The target is the uncharacterized 8.8 kDa protein in the frd-Gp32 intergenic region of Enterobacteria phage LZ1.

Target sequence: MAKVDIDIVDFEYIEEIIRNRYPELSITSVQDSKFWSIQIVVEGPLEDLTRFMANEYCDGMDSEDAEFYMGLIEQ

Starting nanobody (VHH) binder, numbered sequentially along the chain: EVQLVESGGGLVQPGRSLTLSCAASGSISGFRYMGWYRQAPGKQRELVAAILDGETDYADSVKGRFTISRDNAKNSIYLQMNSLRPEDTALYYCARISRLSGRADYWGQGTQVTVSS

Structure prediction before any mutation:
């Protein structure tokens, strides 16, 4: 099992993506933050979490930024 | 690709005011989340003011002194900075912020604000 601690803004969109496309992932922590941000922890199988981060969270990022966020995955 | 260009920086005395402008090369009506970052020498960039769908928020260090606003007709956002302090000295950047990650997607080149006696 792997996890990632990330900031998001659109919680309902992320929750819908996980529920519909990544059913093996779970949001296990939710905390409000500044600037309308929500800190969440997403947990599940490494393969699924890696796909979620690469295809959804990092979509549209340049390679340097994407590499940073992919590195936040903890096993 | 939209380009963001900041202007309005300069050297001012403590307690004075400045207005920063950020002009976009294209329409910003679809950019729902924008903001102003600053980076002081030797420090990381920090978000100090942001606007999302007409709502505004500020870092605690500038709340009550800075005001962000937007004018879609002029494809611009602004930062009104009042009661400037030496610790406000920084390179100020305009940015579009991802509504998904809360991180900046596009950056301007920055405009320098120096607050010194």

All structures and outcomes described here are a model's predictions, plausible but untested by experiment.

Q: Compared with the starting design, our initial reference, does the Y33D/E55V mutant have better predicted binding? Binder Tyr33 is in CDR1 and Glu55 in CDR2. Neither has assignable contacts, because the reference cannot be placed reliably on the target.

A: No, predicted binding is equally poor. Trading a ring for an acid in one loop, and an acid for a small hydrophobic group in the other, leaves the placement uncertain. The reference stays.

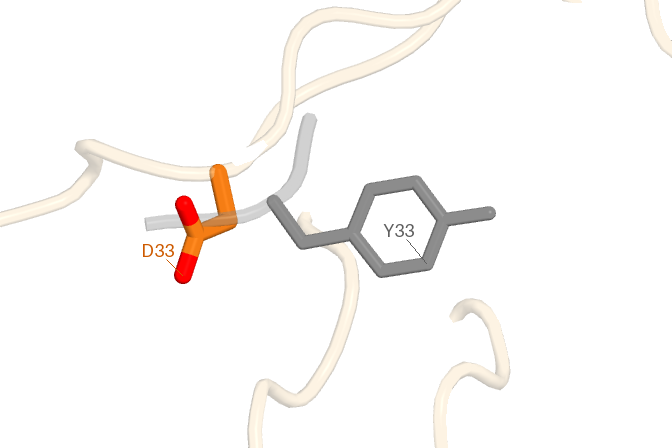
Close-up of Y33D, with the old side chain gray and the new one orange; target residues, otherwise blue, are too distant to be drawn. Each close-up shows one of several predicted models, with close polar atoms joined by dashes; the text follows the consensus of the predictions, so the two can differ.

Q: Suppose S98D were introduced into the binder's CDR3, at a serine with no established partner. What would happen to predicted binding?

A: Probably little change at all. The added negative charge brings no defined interface, and the mutation is dropped.

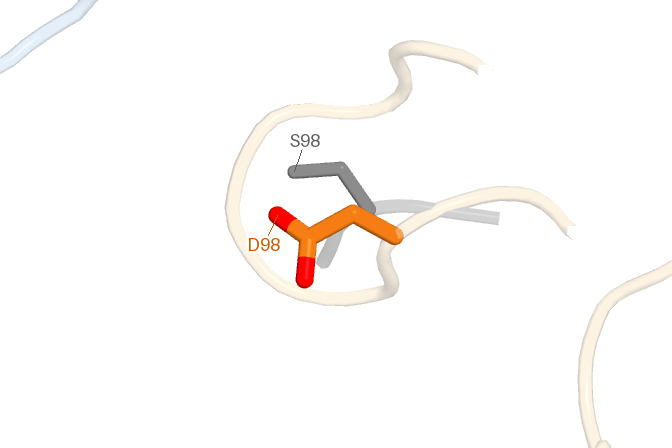
Close-up of S98D, with no target residue near enough to draw.

Q: Should Y33I and L52K, at CDR1 and CDR2 positions with unknown contacts, go into the affinity-maturation round?

A: Optional at most; modelled binding seems unaffected. Lysine might be expected to suit this acidic target, yet the mutant finds no clear site. Neither mutation is kept.

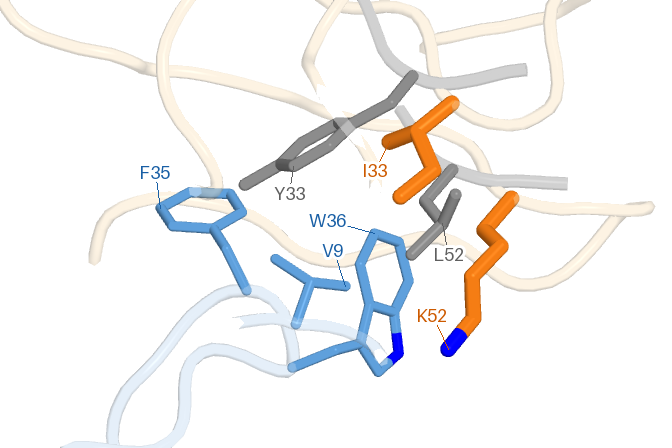
Y33I and L52K, shown with target Val9, Phe35 and Trp36.

Q: Does the Y33D/R99Y/L100D mutant improve on the reference's predicted binding? It alters CDR1 and two CDR3 neighbours, all without defined partners so far.

A: No, the two are on a par. Adding two acids and removing an arginine makes the loops more negative without producing a credible complex. The reference is unchanged.

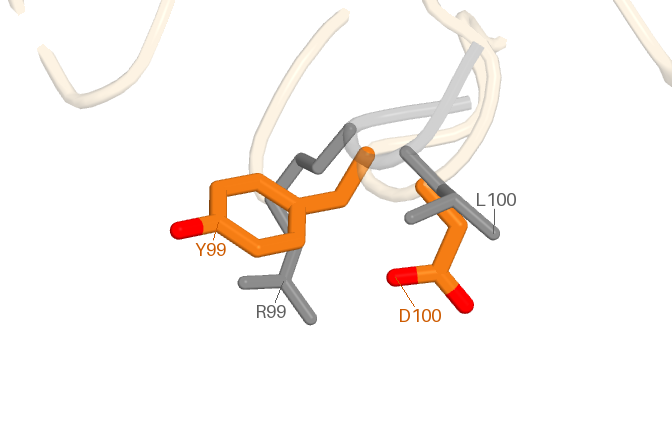
R99Y and L100D, with the old binder overlaid on the new pose and no target residue within drawing range.

Q: Suppose the binder took Y33M in CDR1 and T56V in CDR2, where contacts are unresolved. How would predicted binding respond?

A: It would probably stay just as poor. Both mutations replace a hydroxyl-bearing side chain with a nonpolar one, but the binder's position remains doubtful, and both are set aside.

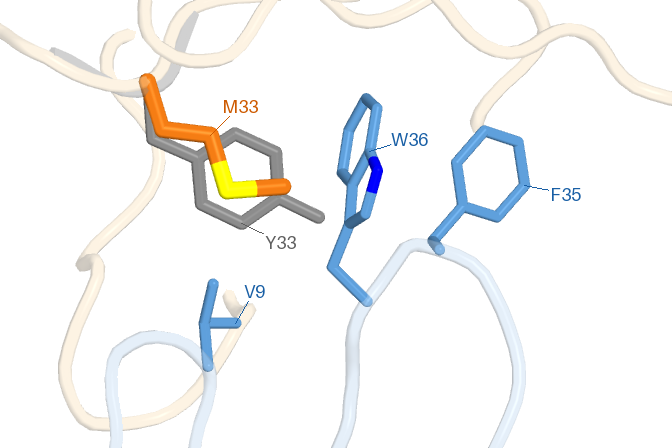
Y33M in an overlay of the two binders, with target Val9, Phe35 and Trp36.

Q: Should R103Q, at a CDR3 arginine with no assigned contacts, go into the maturation round?

A: There is no need; predicted binding seems unaffected. Replacing the positive charge with a neutral amide does not settle the binder on the target, so Arg103 remains.

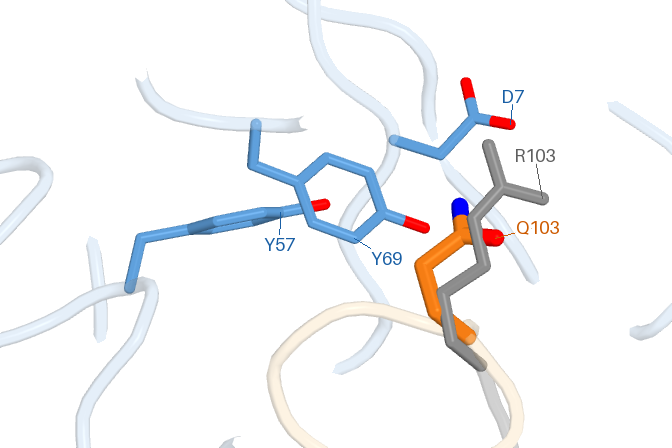
R103Q, shown with target Asp7, Tyr57 and Tyr69.

Q: Against the reference, is the Y33I/E55L/Y58W mutant predicted to bind better? What the original CDR1 and CDR2 residues touch is unknown.

A: No, it fares equally badly. A greasier CDR2 with a larger ring, combined with isoleucine in CDR1, yields no dependable interface. None of the mutations is retained.

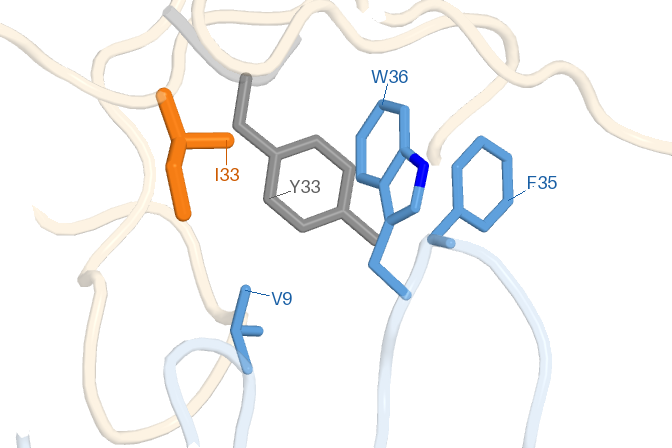
Y33I, shown with target Val9, Phe35 and Trp36.

Q: Suppose E55F and A59W were introduced into CDR2, again at residues without known partners. What would happen to modelled binding?

A: Probably very little. These two added aromatic rings offer plenty of surface to bury, but they are not enough to anchor the binder. The starting design remains the reference.

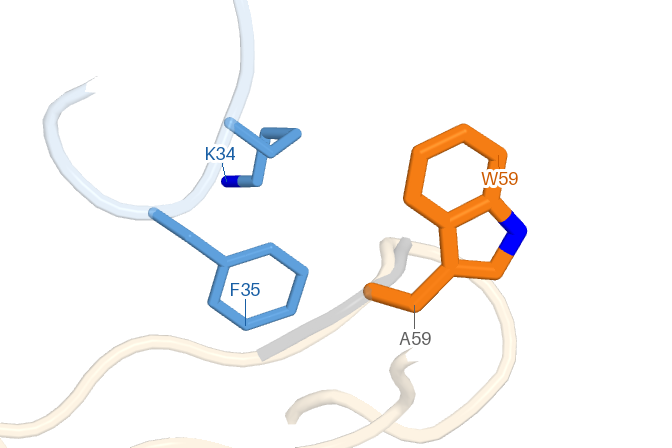
A59W in an overlay of the two binders, with target Lys34 and Phe35.

Q: Should E55W in CDR2 go forward with S101K and R103L in CDR3? The old side chains have no reliable contacts.

A: Nothing argues for it; computed binding seems as poor as before. Moving a positive charge along CDR3 while adding hydrophobic bulk leaves the complex unresolved, and the set is dropped.

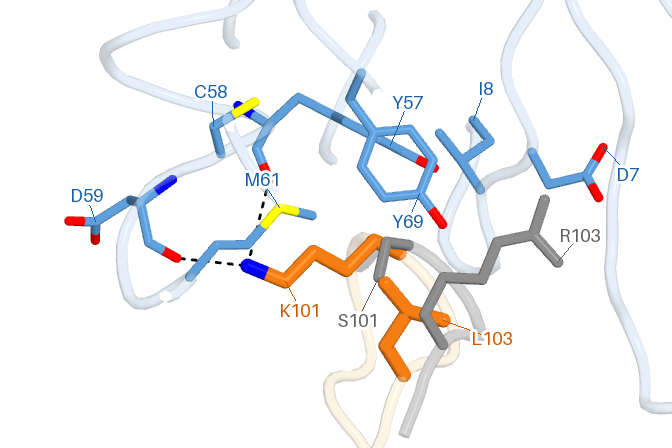
S101K and R103L, with target residues including Asp7, Tyr57, Met61 and Tyr69.

Q: Does Y33L alone improve predicted binding over the reference? This CDR1 tyrosine still has no assignable partner.

A: No, the prediction is on a par. Exchanging the ring for a branched aliphatic side chain gives no trustworthy placement, so the reference stands.

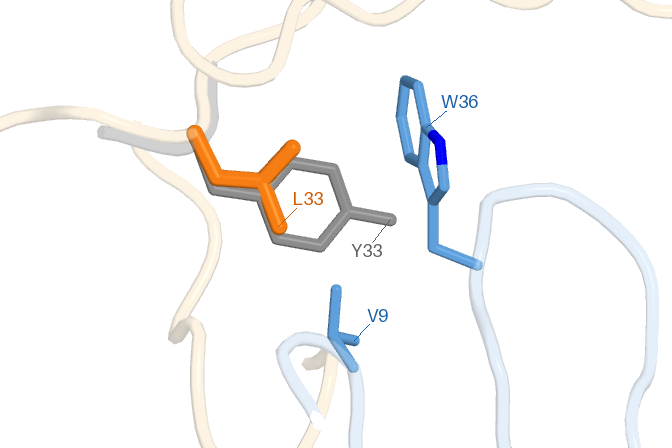
Y33L in an overlay of the two binders, with target Val9 and Trp36.

Q: Suppose R103Y were introduced into CDR3, replacing the arginine whose contacts are undefined. What would happen to predicted binding?

A: It would likely improve. The binder now takes a defined position, with Tyr103 lying against target Met61 and Asp65 and hydrogen-bonding to Asp65. Since glutamine did not help here, nor leucine within a triple mutant, losing arginine seems insufficient. The likely advantage is a ring for packing combined with a hydroxyl that reaches the acid. The R103Y mutant becomes the reference.

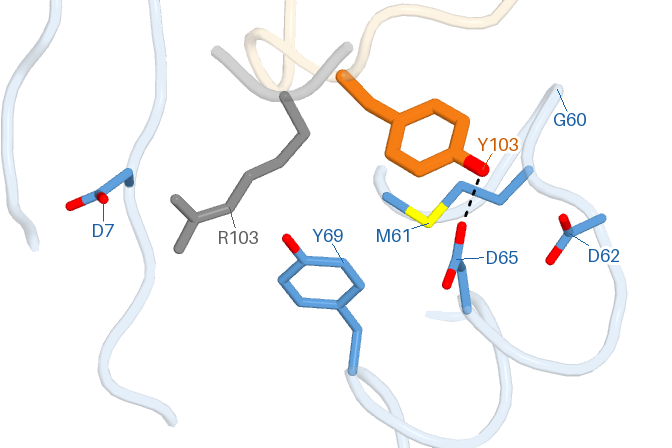
R103Y, with target residues including Gly60, Met61, Asp65 and Tyr69.

Q: Should L52V go into the affinity-maturation round? In the reference, CDR2 Leu52 rests against target Trp36.

A: No; it seems to undermine predicted binding. Val52 still meets target Trp36, and binder Ile97 joins it there. However, binder Tyr33 leaves target Val9 and Trp36 and loses its hydrogen bond to the Phe35 backbone, instead touching and hydrogen-bonding to target Asp10. The shorter valine may support the neighbouring packing less well. Leu52 is kept.

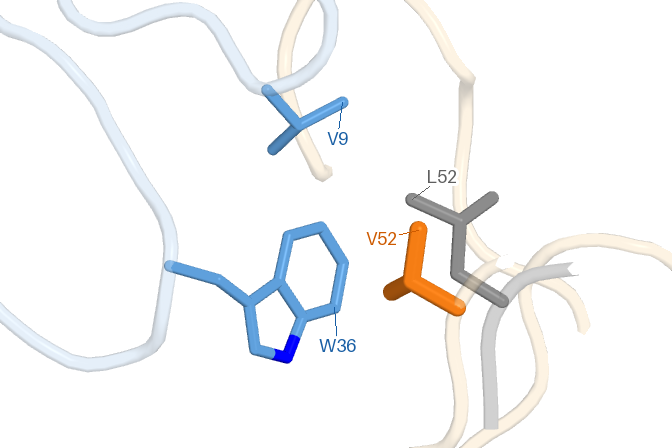
L52V, shown with target Val9 and Trp36.

Q: Compared with the reference, does Y103T improve predicted binding? Binder Tyr103 contacts target Met61 and Asp65, with a hydrogen bond to the latter.

A: No, predicted binding declines sharply, and the binder can no longer be placed with confidence. Threonine also has a hydroxyl, but is probably too short to reach the acid or cover the methionine. Tyr103 stays.

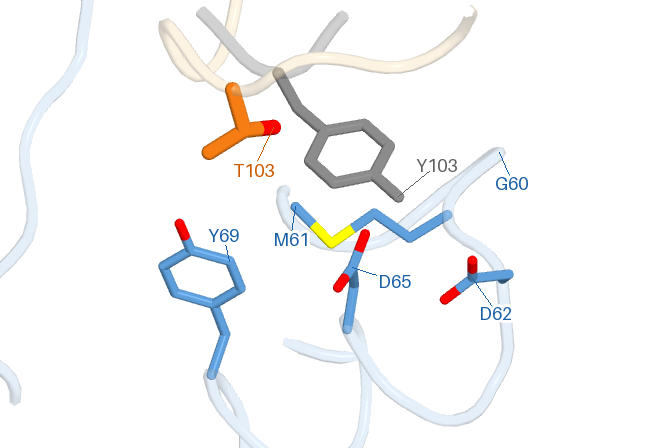
Y103T, shown with target Gly60, Met61, Asp62, Asp65 and Tyr69.

Q: Suppose L52K, E55D and S101N were introduced together. In CDR2, Leu52 leans on target Trp36 and Glu55 just grazes it, while CDR3 Ser101 sits against target Tyr57. What would happen to modelled binding?

A: It would probably weaken greatly, as no reliable interface remains. A charge beside the tryptophan could be costly, or asparagine could crowd the serine's site, but the effects cannot be separated. All three are rejected.

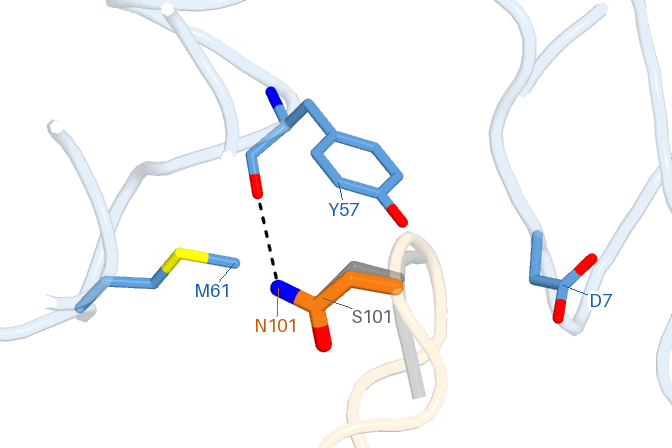
S101N, shown with target Asp7, Tyr57 and Met61.

Q: Should L100F go into the maturation round? CDR3 Leu100 nestles against target Tyr13, Ile14 and Glu56, and its backbone hydrogen-bonds to that of target Val9.

A: Optional; predicted binding seems about the same. Phe100 keeps these contacts and reaches target Ile17, while binder Tyr103 picks up target Tyr69. Meanwhile, binder Ala50 loses contact with target Trp36, and binder Asp60 loses a salt bridge to target Lys34. Gains and losses may cancel. The reference keeps leucine.

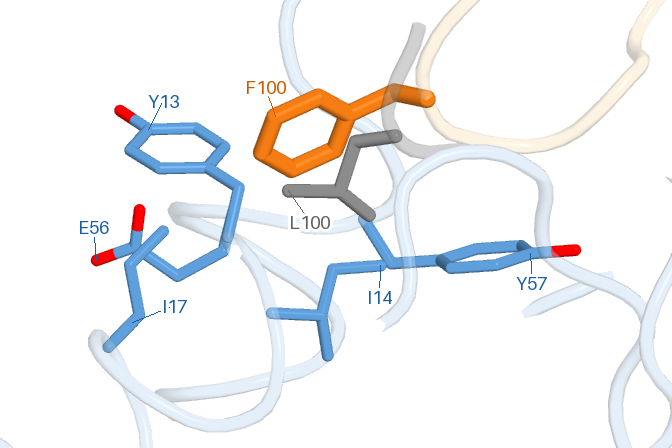
L100F, shown with target Tyr13, Ile14, Ile17, Glu56 and Tyr57.

Q: Is the Y33L/L100I mutant predicted to bind better than the reference? Binder Tyr33 touches target Val9 and Trp36 and hydrogen-bonds to the Phe35 backbone. Binder Leu100 touches target Tyr13, Ile14 and Glu56 and makes a backbone hydrogen bond with Val9.

A: Yes, predicted binding improves. Ile100 preserves the leucine's contacts and adds target Ile17 and Tyr57, suggesting that its branching fits this largely hydrophobic patch between helices. Leu33 retains only target Trp36. Binder Asp57 and Tyr58 lose polar links to target Lys34, and Asp57 also loses its hydrogen bond to the target's Phe35 backbone.

Better packing may outweigh those losses, though neither mutation can take sole credit: Y33L was tried alone only before the binder had a defined position. Both join R103Y in the reference.

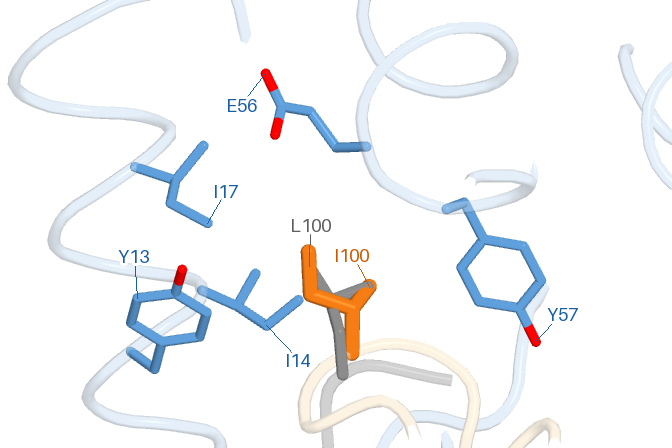
L100I, shown with target Tyr13, Ile14, Ile17, Glu56 and Tyr57.

Q: Suppose A50Y, D57W and A59W were introduced into CDR2. Binder Ala50 and Asp57 contact target Trp36, while Ala59 only brushes target Phe35. What would happen to predicted binding?

A: It would likely improve. Tyr50 lies against target Trp36, Trp59 makes fuller contact with target Phe35, and Trp57 only skims the two. Binder Ile97 also gains contact with Trp36. Large rings plausibly cover this aromatic target loop better than alanines do, although the individual contributions are unknown. A59W did not help earlier alongside E55F, so any benefit may depend on its context. All three enter the reference.

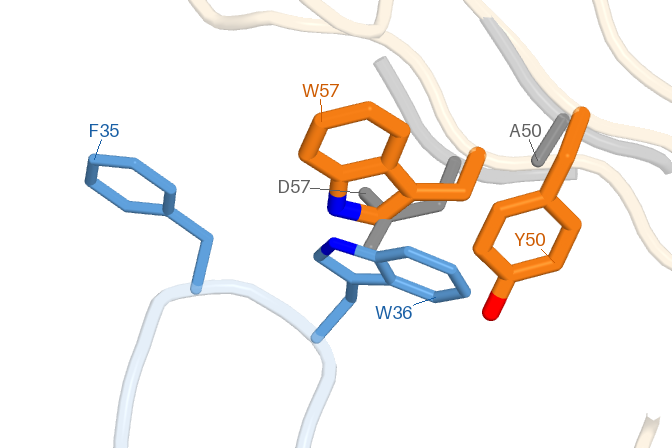
A50Y and D57W, shown with target Phe35 and Trp36.

Q: Should G102P go into the affinity-maturation round? CDR3 Gly102 makes only glancing contact with target Val9 and Trp36.

A: No; it seems to undermine predicted binding severely. Pro102 presses against target Asp7, Ile8 and Val9, and the binder shifts. Binder Glu1, Phe31 and Arg32 find new partners in target Asp62, Gly60 and Tyr13, respectively. However, binder Leu47 and Tyr50 leave target Trp36, and Trp59 leaves target Phe35. Proline's rigid ring probably forbids a loop shape that glycine allows, pulling the aromatic contacts apart. Gly102 is retained.

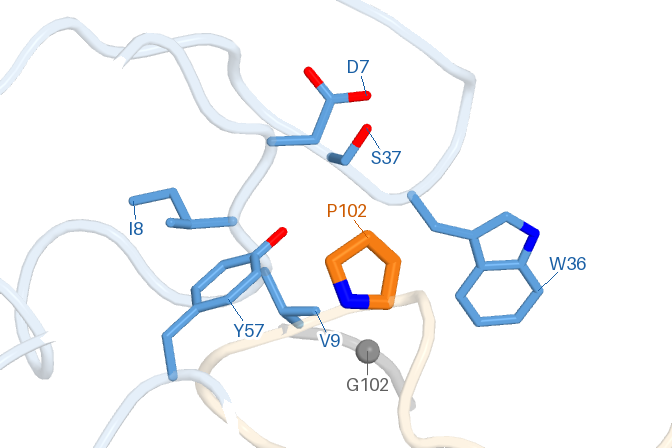
G102P, with target residues including Asp7, Ile8, Val9 and Trp36.

Q: Compared with the reference, does W59T/G102L/Y103N improve predicted binding? Binder Trp59 covers target Phe35, and Gly102 lightly touches target Val9 and Trp36. Binder Tyr103 lies against target Gly60, Met61 and Asp65, hydrogen-bonding to Asp65.

A: No, predicted binding falls steeply, and the complex loses its defined arrangement. Two contacting rings are removed while bulk is added at the glycine. Earlier single mutants make positions 102 and 103 plausible causes, but this mutant cannot apportion the blame. The reference stays.

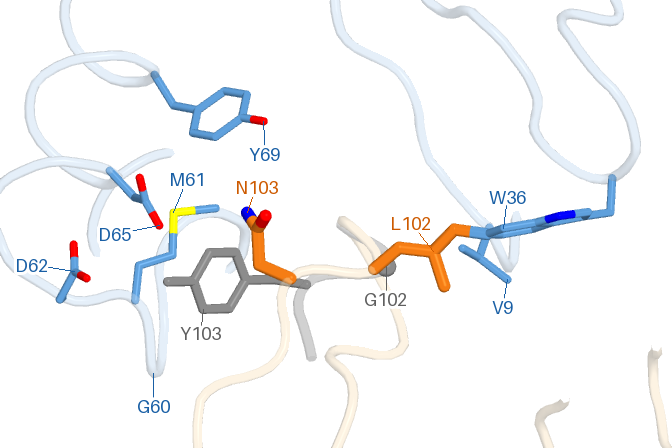
G102L and Y103N, with target residues including Val9, Trp36, Met61 and Asp65.

The best design overall carries Y33L, A50Y, D57W, A59W, L100I and R103Y. It is predicted to bind far better than the starting design, with moderate confidence in the modelled interface.

Final sequence: EVQLVESGGGLVQPGRSLTLSCAASGSISGFRLMGWYRQAPGKQRELVAYILDGETWYWDSVKGRFTISRDNAKNSIYLQMNSLRPEDTALYYCARISRISGYADYWGQGTQVTVSS

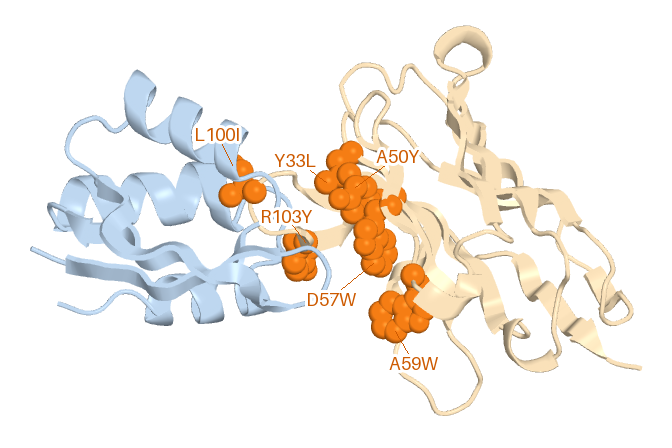
The whole final complex, with the target pale blue, the binder pale orange and the side chains that differ from the start as orange spheres.

For this target, the predictions favor a CDR3 that combines backbone pairing with well-fitted side chains. The clearest preference is tyrosine at binder position 103, packing against target Gly60 and Met61 and hydrogen-bonding to Asp65. Binder Arg99 and Ile100 pair their backbones with target Asp10 and Val9, respectively, and Arg99 adds a salt bridge to Asp10 and contact with Tyr13. Position 100 suits a hydrophobic side chain: leucine and phenylalanine fare alike, and the best design's isoleucine reaches target Tyr13, Ile14, Ile17, Glu56 and Tyr57. The binder's small, polar Ser101 touches target Tyr57 and hydrogen-bonds to its backbone.

The predictions also favor hydrophobic and aromatic cover for the target's Phe35 and Trp36. Binder Trp59 meets the former, while framework Leu47, CDR2 Tyr50 and CDR3 Ile97 gather around the latter.

They argue against short polar residues at binder position 103, proline in place of Gly102, and shortening Leu52 to valine. Lys52, Asp55, Asn101, Thr59 and Leu102 are suspect only as members of unfavorable combinations. Added hydrophobic bulk does not suffice by itself: in these mutants, extra CDR2 rings accompany a predicted gain only once Tyr103 is in place.